Target, a monooxygenase (possibly a single domain of it): MYGLTVRWSLADAPADVEEQLRNYVHDTSLARFTGMPGLRFKTWRMRPGEWFEGTYVFATARARDDFAADFAAKAADSPGSRIIGAPPAHQETFEVVAVAEGGEGFSAGPGPALAPSDDHEH

Starting binder, a nanobody (VHH): QVQLVESGGGLVQAGGSLRLSCAASGFTSSIVASGWYRQAPGKEREFVAAIDWLFSKTYYADSVKGRFTISRDNAKNTVYLQMNSLKPEDTAVYYCAVNTMFLSPDEEDMDYWGQGTQVTVSS

This is the structural model for those sequences.
Amino acid sequence: MYGLTVRWSLADAPADVEEQLRNYVHDTSLARFTGMPGLRFKTWRMRPGEWFEGTYVFATARARDDFAADFAAKAADSPGSRIIGAPPAHQETFEVVAVAEGGEGFSAGPGPALAPSDDHEH
Amino acid sequence: QVQLVESGGGLVQAGGSLRLSCAASGFTSSIVASGWYRQAPGKEREFVAAIDWLFSKTYYADSVKGRFTISRDNAKNTVYLQMNSLKPEDTAVYYCAVNTMFLSPDEEDMDYWGQGTQVTVSS
């Protein structure tokens, strides 16, 4: 399988960027990549105050390379770049040597919400 | 599958108004930008208006600024084009299009297109 990582720095991003990125992922980006042809799966990962990242696993090298080239050409217009106020810090391709499904299986959808004092009650 | 259905076209006298709607259905992915394009007989398709769904930034061709207003309703997955002070030169087939990945208003970046709705403005 064929991997792609796109990472933004959050060091100089707006003060509310983490909330904006979580909302964008949950409301828009998750649906965009759900069922996408050529994509095995995508994770959105973040270390608040430091970086935000999309990591993709594609079924073929062509699907990865076509997506990566198109994204690199248009990165400034991606919603992530507009929210953060900067294009990605870097974009890498890699080999996915293996994927193992653990005993809890895969679960598509939003990650479990972090438990702040009062915002999960819905 | 994804479908875009335009409605609201028709025949109207110069100076009149029409409101076009573009309803998106069958989506598993979310729309991030929408646009309206038009094609008059014997001419190339041209940009009319666009809106990004994240920041609500709007874009207009110079020929329609001040007369046309693009808007959207996220709950209905619908984009609208309010066309006021219509002129005979606004006569065309109007197409809606969406981008599901980039906030670009560029025609070549649009992923899905509707079938079009006819607008005819008589003098």

The site is mostly helical. It includes target residues Q20, Y24, D27, T28 and A31 to F33, along with F67, D70, F71, K74, D77 to P79, R82 and I83, so it mixes nonpolar and charged side chains. Numbering is sequential along each chain and follows no antibody scheme.

All structures and binding outcomes here are computed predictions, with nothing measured at the bench. Each mutant is compared with its parent, the best design up to that point. The first parent is the starting nanobody, which cannot be placed on the target with confidence.

## Mutant 1: A33L and L103I

Owing to A33L and L103I, the predicted complex strengthens greatly. The binder now takes up a defined position. In CDR3, I103 forms a backbone-to-backbone hydrogen bond with target D77, lies against target P79 and R82, and also hydrogen-bonds to that arginine through its backbone. L33, in CDR1, makes no lasting target contact. The β-branched isoleucine may steady the loop, but L33 could help indirectly, so neither gets sole credit. Both are carried forward.

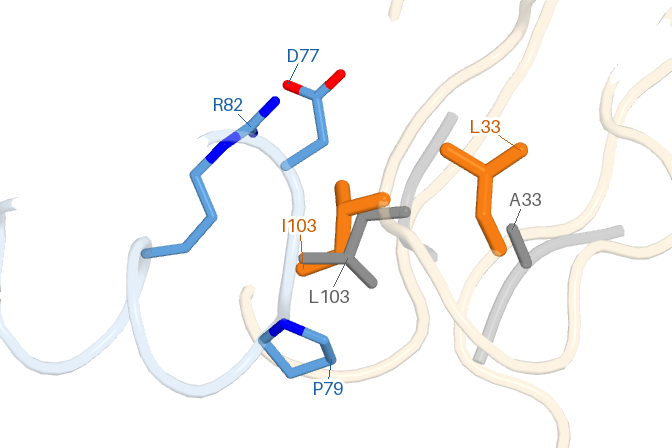
L103I and A33L with target D77, P79 and R82, showing old side chains in gray, new ones in orange and target residues in blue. In every panel, a dashed line is a polar contact in that particular model; some don't hold up in repeat predictions, and the text doesn't count them.

## Mutant 2: V32T and F102W

V32T and F102W bring a predicted loss in complex formation. In CDR1, V32 rests on target P79, whereas the more polar threonine only grazes target T28 and P79. In CDR3, W102 keeps the phenylalanine's contacts with target F71, K74, D77 and S78 and adds D70. Either weaker nonpolar packing or the bulkier ring could be responsible. The parent stays.

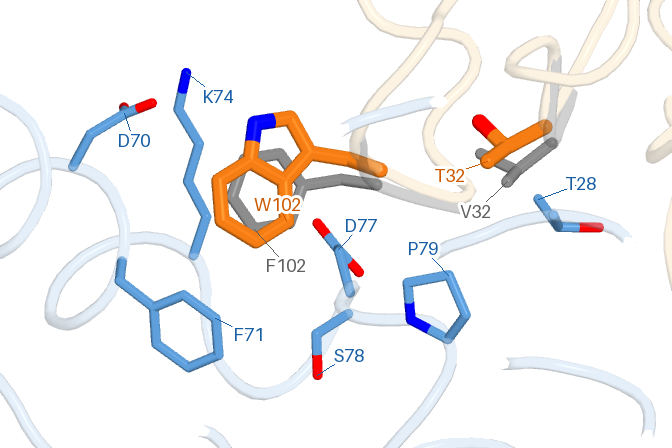
F102W and V32T among target residues including F71, K74, D77 and P79.

## Mutant 3: I31Y

Relative to the parent, I31Y is predicted to bind about the same. Both side chains at this CDR1 position merely brush target T28, so the ring probably has little to engage. Binder T100 gains packing against target R32, to no evident benefit. The replacement is not kept.

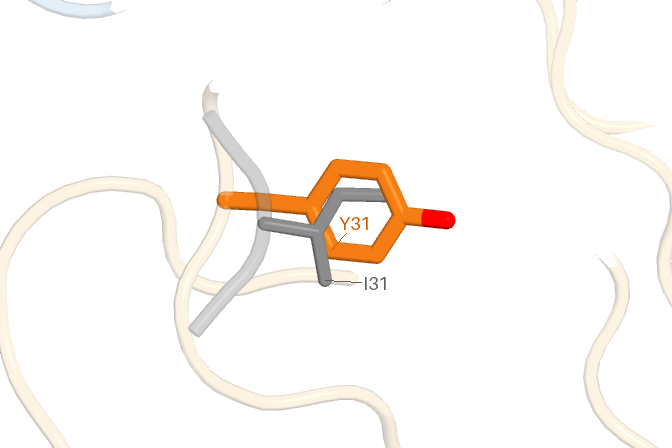
I31Y, with no target residue near enough to draw.

## Mutant 4: F27W and S30G

Following F27W and S30G, both in CDR1, the modelled complex is about equally stable. F27 only skims target T34, and W27 has no steady partner. S30 sits against target R32, while glycine leaves faint contacts with target T28, A31 and R32. Neither original side chain seems essential, and the parent is retained.

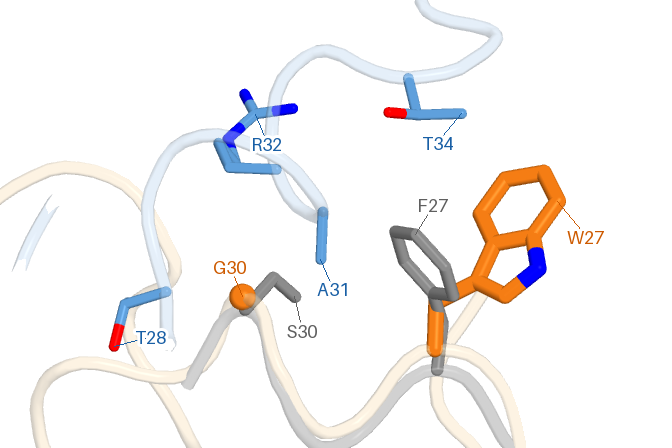
F27W and S30G near target T28, A31, R32 and T34.

## Mutant 5: F102H and I103E

For the F102H and I103E mutant, predicted binding deteriorates sharply. In the parent, F102 nestles among target F71, K74, D77 and S78, and I103 covers target P79 and R82. The mutant has no reliable placement at all. Polar side chains probably serve this packing poorly, and glutamate may be repelled by target D77. Both replacements are dropped.

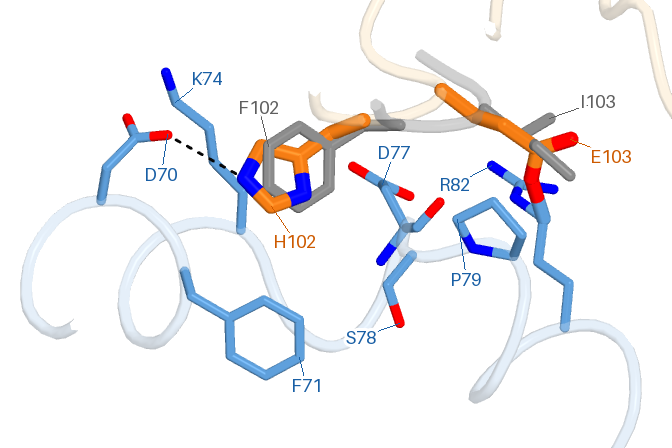
F102H and I103E with target residues including F71, K74, D77, P79 and R82.

## Mutant 6: S30A and T100V

With S30A and T100V, the predicted complex holds together much as before. A30 leans on target R32 as serine does. In CDR3, V100 keeps the backbone hydrogen bond to that arginine and adds packing against it. Each replacement removes a hydroxyl, which suggests that neither hydroxyl is needed. The parent is unchanged.

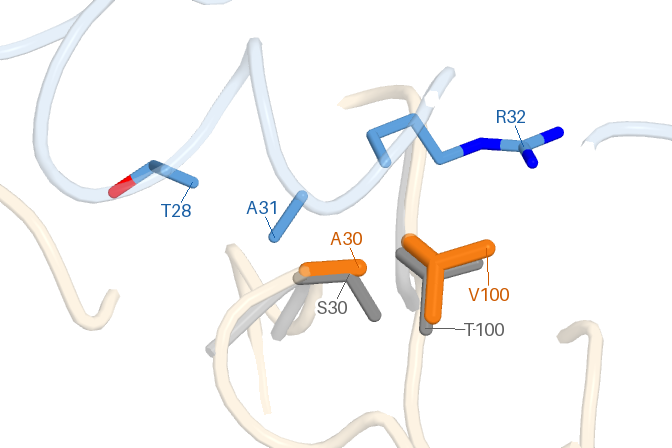
S30A and T100V beside target T28, A31 and R32.

## Mutant 7: S104N

S104N makes no real difference to predicted complex formation. This CDR3 residue still lies against target D77 and now hydrogen-bonds to it, while binder L54 loses its packing on target P79. The changes may offset each other, or a neutral hydrogen bond may gain little over bonding to water. S104 stays.

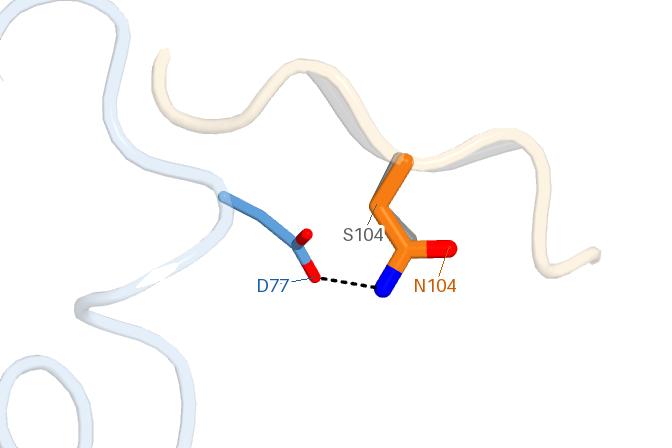
S104N next to target D77.

## Mutant 8: S104R

Relative to the parent, S104R is predicted to bind better. Where serine simply rests against target D77, arginine adds a salt bridge to it and also lies along target K74. Its positive charge and long reach probably supply what serine and asparagine cannot. This mutant becomes the parent.

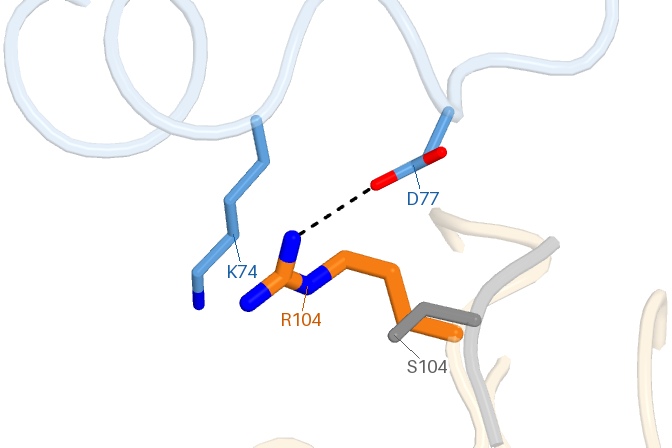
S104R with target K74 and D77.

## Mutant 9: F27L

Following F27L, the computed complex is about as stable as before. In this parent, F27 contacts target A31, and leucine gives that up without finding another partner. As with W27, losing contact here appears to cost little. The replacement is not carried forward.

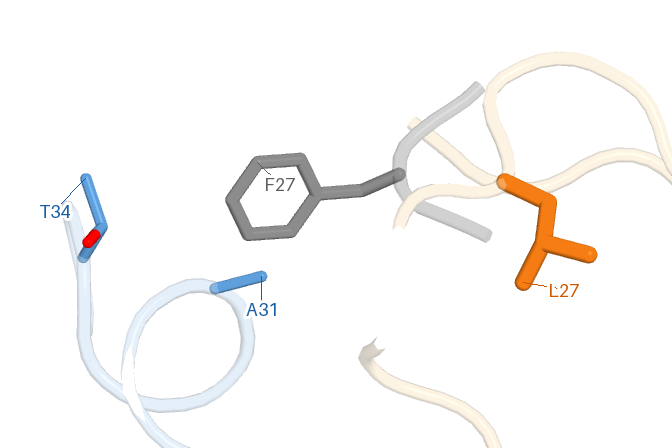
F27L near target A31 and T34.

## Mutant 10: L54G and I103A

For the L54G and I103A mutant, binding is expected to deteriorate greatly, and the binder no longer docks with confidence. In the parent, both L54 in CDR2 and I103 press on target P79, with I103 also meeting target R82. Shortening both probably strips away the nonpolar cover of that proline, though their shares cannot be separated. The parent stands.

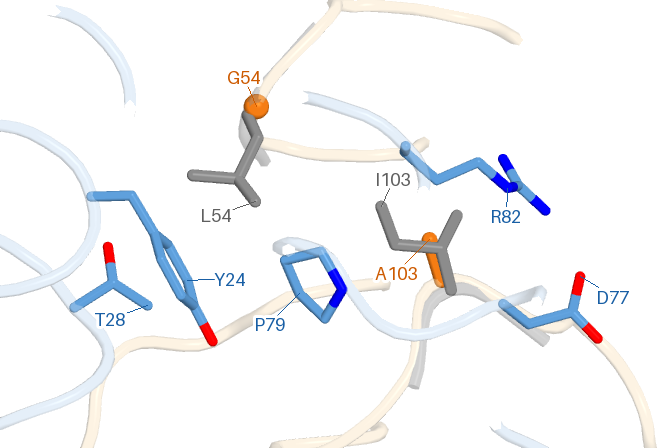
L54G and I103A laid onto the parent's pose, with target Y24, T28, D77, P79 and R82.

## Mutant 11: I103K

Owing to I103K, the predicted complex weakens severely. This replacement alone leaves the binder without a dependable position. It likely sacrifices isoleucine's compact packing on target P79 while bringing a positive charge close to target R82. I103 is retained.

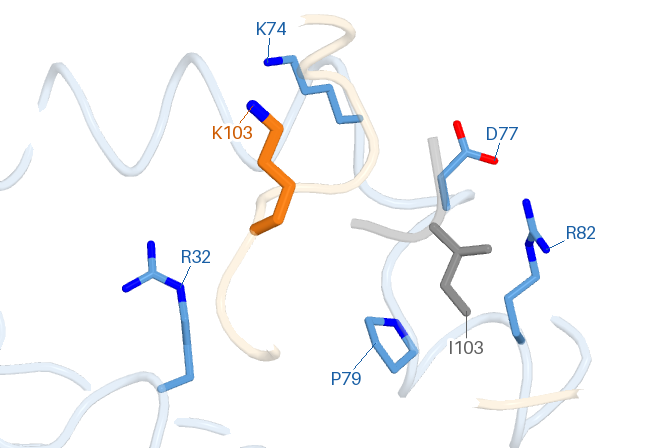
I103K laid onto the parent's pose, with target R32, K74, D77, P79 and R82.

## Mutant 12: T100L

T100L has little predicted consequence for complex formation. In this parent, T100 hydrogen-bonds to target R32 through both backbone and side chain, and leucine trades those bonds for packing. Binder S30 meanwhile gains a hydrogen bond to the backbone of target R32 and loses its packing on target A31. With its long aliphatic stem and polar tip, the arginine seems to accept either kind of partner. The parent stays.

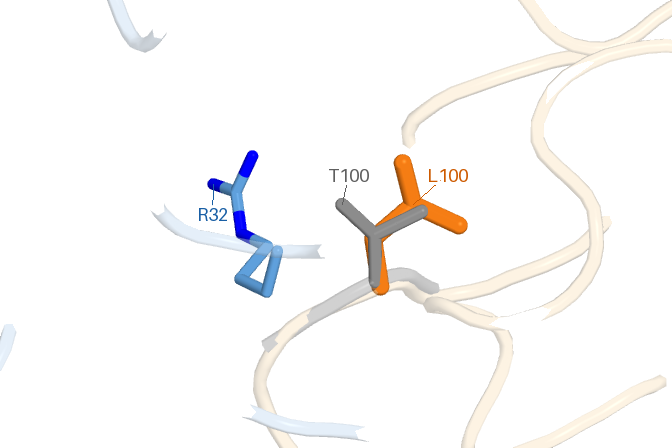
T100L beside target R32.

## Mutant 13: S29L

Relative to the parent, S29L is predicted to bind far worse. S29, in CDR1, only brushes target D27, T28 and A31, and leucine holds no steady contact. The effect spreads, however: binder S30 loses its packing on target A31 and R32, as does binder M101 on target F71. A bulky residue may not fit here without shifting the loops. The replacement is discarded.

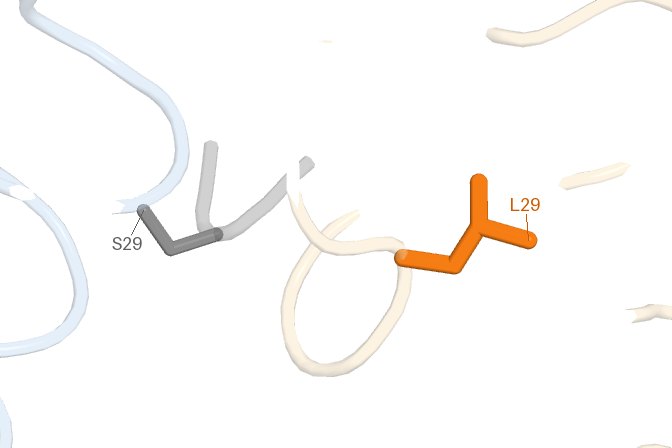
S29L with the parent laid onto the new pose and no target residue close enough to draw.

## Mutant 14: F27E and S29A

Following F27E and S29A, the modelled complex is more stable. E27 gives up the phenylalanine's contact with target A31, and A29 grazes target D27, T28 and A31 just as serine does. The contacts do not explain the gain, and neither replacement is tested alone. Both pass into the new parent.

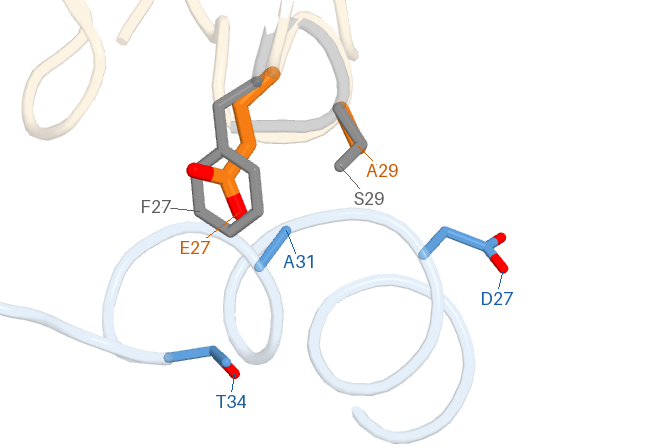
S29A and F27E with target D27, A31 and T34.

## Mutant 15: L54Y

For the L54Y mutant, predicted binding deteriorates. L54 now sits on a nonpolar patch formed by target Y24, P79 and I83. Tyrosine keeps target Y24 and I83 and hydrogen-bonds to the backbone of target Q20, but loses the proline. The new bond apparently does not make up for leucine's fit, and L54 stays.

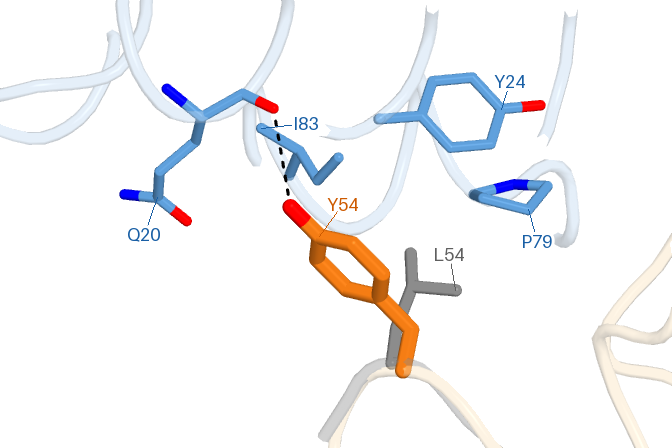
L54Y among target Q20, Y24, P79 and I83.

## Mutant 16: F55K

Owing to F55K, the computed complex weakens. F55, in CDR2, lies against target R82 and I83, whereas lysine makes only glancing contact with target Q20 and R82. Binder D109 also loses its packing on target K74. A flexible cation is probably a poor substitute for an aromatic ring beside an arginine. The parent is kept.

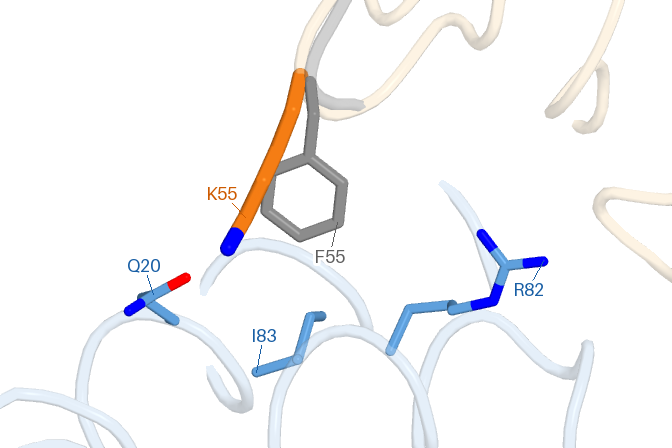
F55K with target Q20, R82 and I83.

## Mutant 17: I103V and R104K

I103V and R104K bring a large predicted loss in complex formation. V103 keeps the backbone bond to target D77 and the packing on target R82, but loses the hydrogen bond to that arginine and the contact with target P79. K104 still touches target D77, without the salt bridge or the contact with target K74. Elsewhere, binder K57 comes near the like charge of target R82, and binder L54 leaves target I83. Both replacements look conservative, so exact shape and reach seem to matter at one or both positions. Neither is kept.

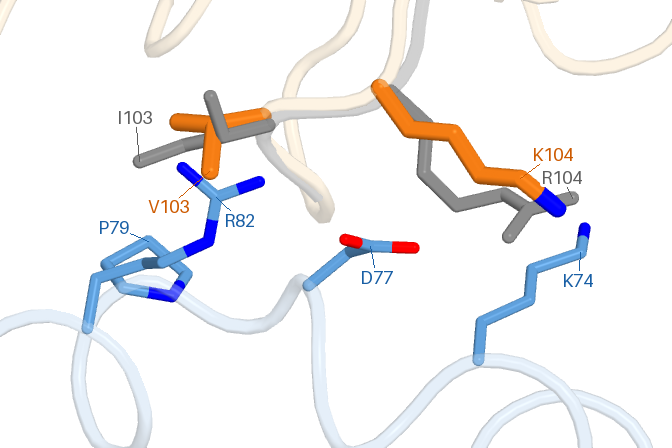
I103V and R104K with target K74, D77, P79 and R82.

## Mutant 18: A29S and I103A

Relative to the parent, the A29S and I103A mutant is predicted to bind far worse. Binder position 29 keeps the same light contacts. A103 retains only the backbone bond to target D77, losing target P79 and R82, and a new salt bridge from binder D52 to target R82 does not rescue it. The contacts point to I103A, although A29S reverses part of an earlier gain and may contribute. The parent stays.

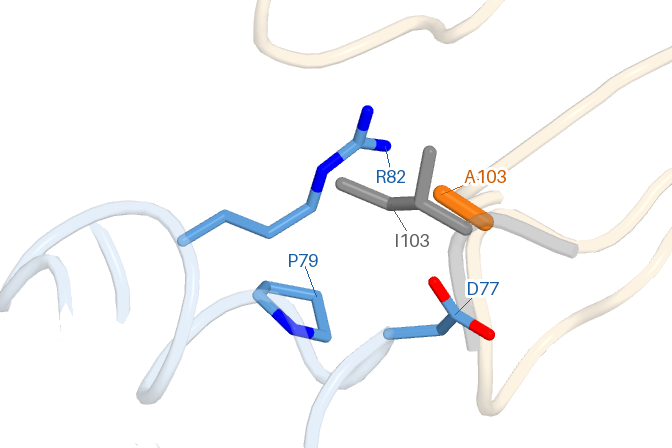
I103A with target D77, P79 and R82.

## The final design and what the target wants

The best design is mutant 14, which carries F27E, S29A, A33L, L103I and S104R. It is predicted to bind far better than the start, and its modelled interface is moderately confident.

Final binder: QVQLVESGGGLVQAGGSLRLSCAASGETASIVLSGWYRQAPGKEREFVAAIDWLFSKTYYADSVKGRFTISRDNAKNTVYLQMNSLKPEDTAVYYCAVNTMFIRPDEEDMDYWGQGTQVTVSS

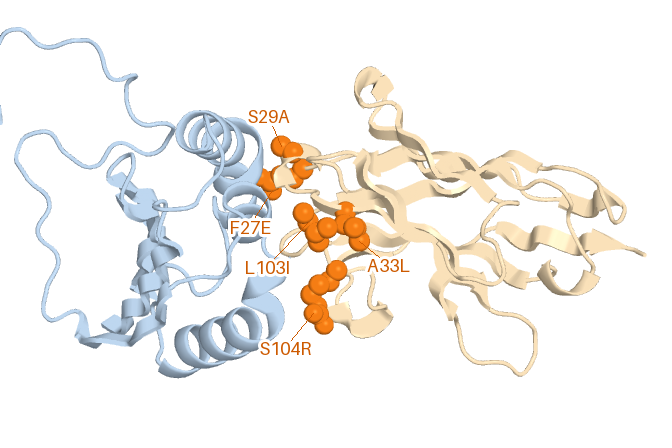
The whole final complex, with the target in pale blue, the binder in pale orange and side chains that differ from the start as orange spheres.

The predictions favor an interface centered on CDR3. Binder F102 sets an aromatic ring against target F71 and K74, I103 covers target P79 and R82 while pairing its backbone with target D77, and R104 forms a salt bridge to that aspartate. In CDR2, they favor aliphatic L54 on target Y24, P79 and I83, and aromatic F55 on target R82 and I83. Binder V32 adds nonpolar cover for the proline. Other contacts are modelled but untested by replacement: binder M101 with target R32, F33 and F67, binder Y59 with target R82, and binder D109 with target K74.

Binder positions 27, 30, 31 and 100 appear tolerant, while position 29 seems to need a small side chain. The predictions disfavor lysine at binder positions 55 and 103, both beside target R82, as well as tyrosine at 54 and leucine at 29. Every mutant that shortens or charges I103 fares far worse, though most carry a second replacement. Overall, they favor preserving close nonpolar packing around target P79 over trading it for new polar contacts.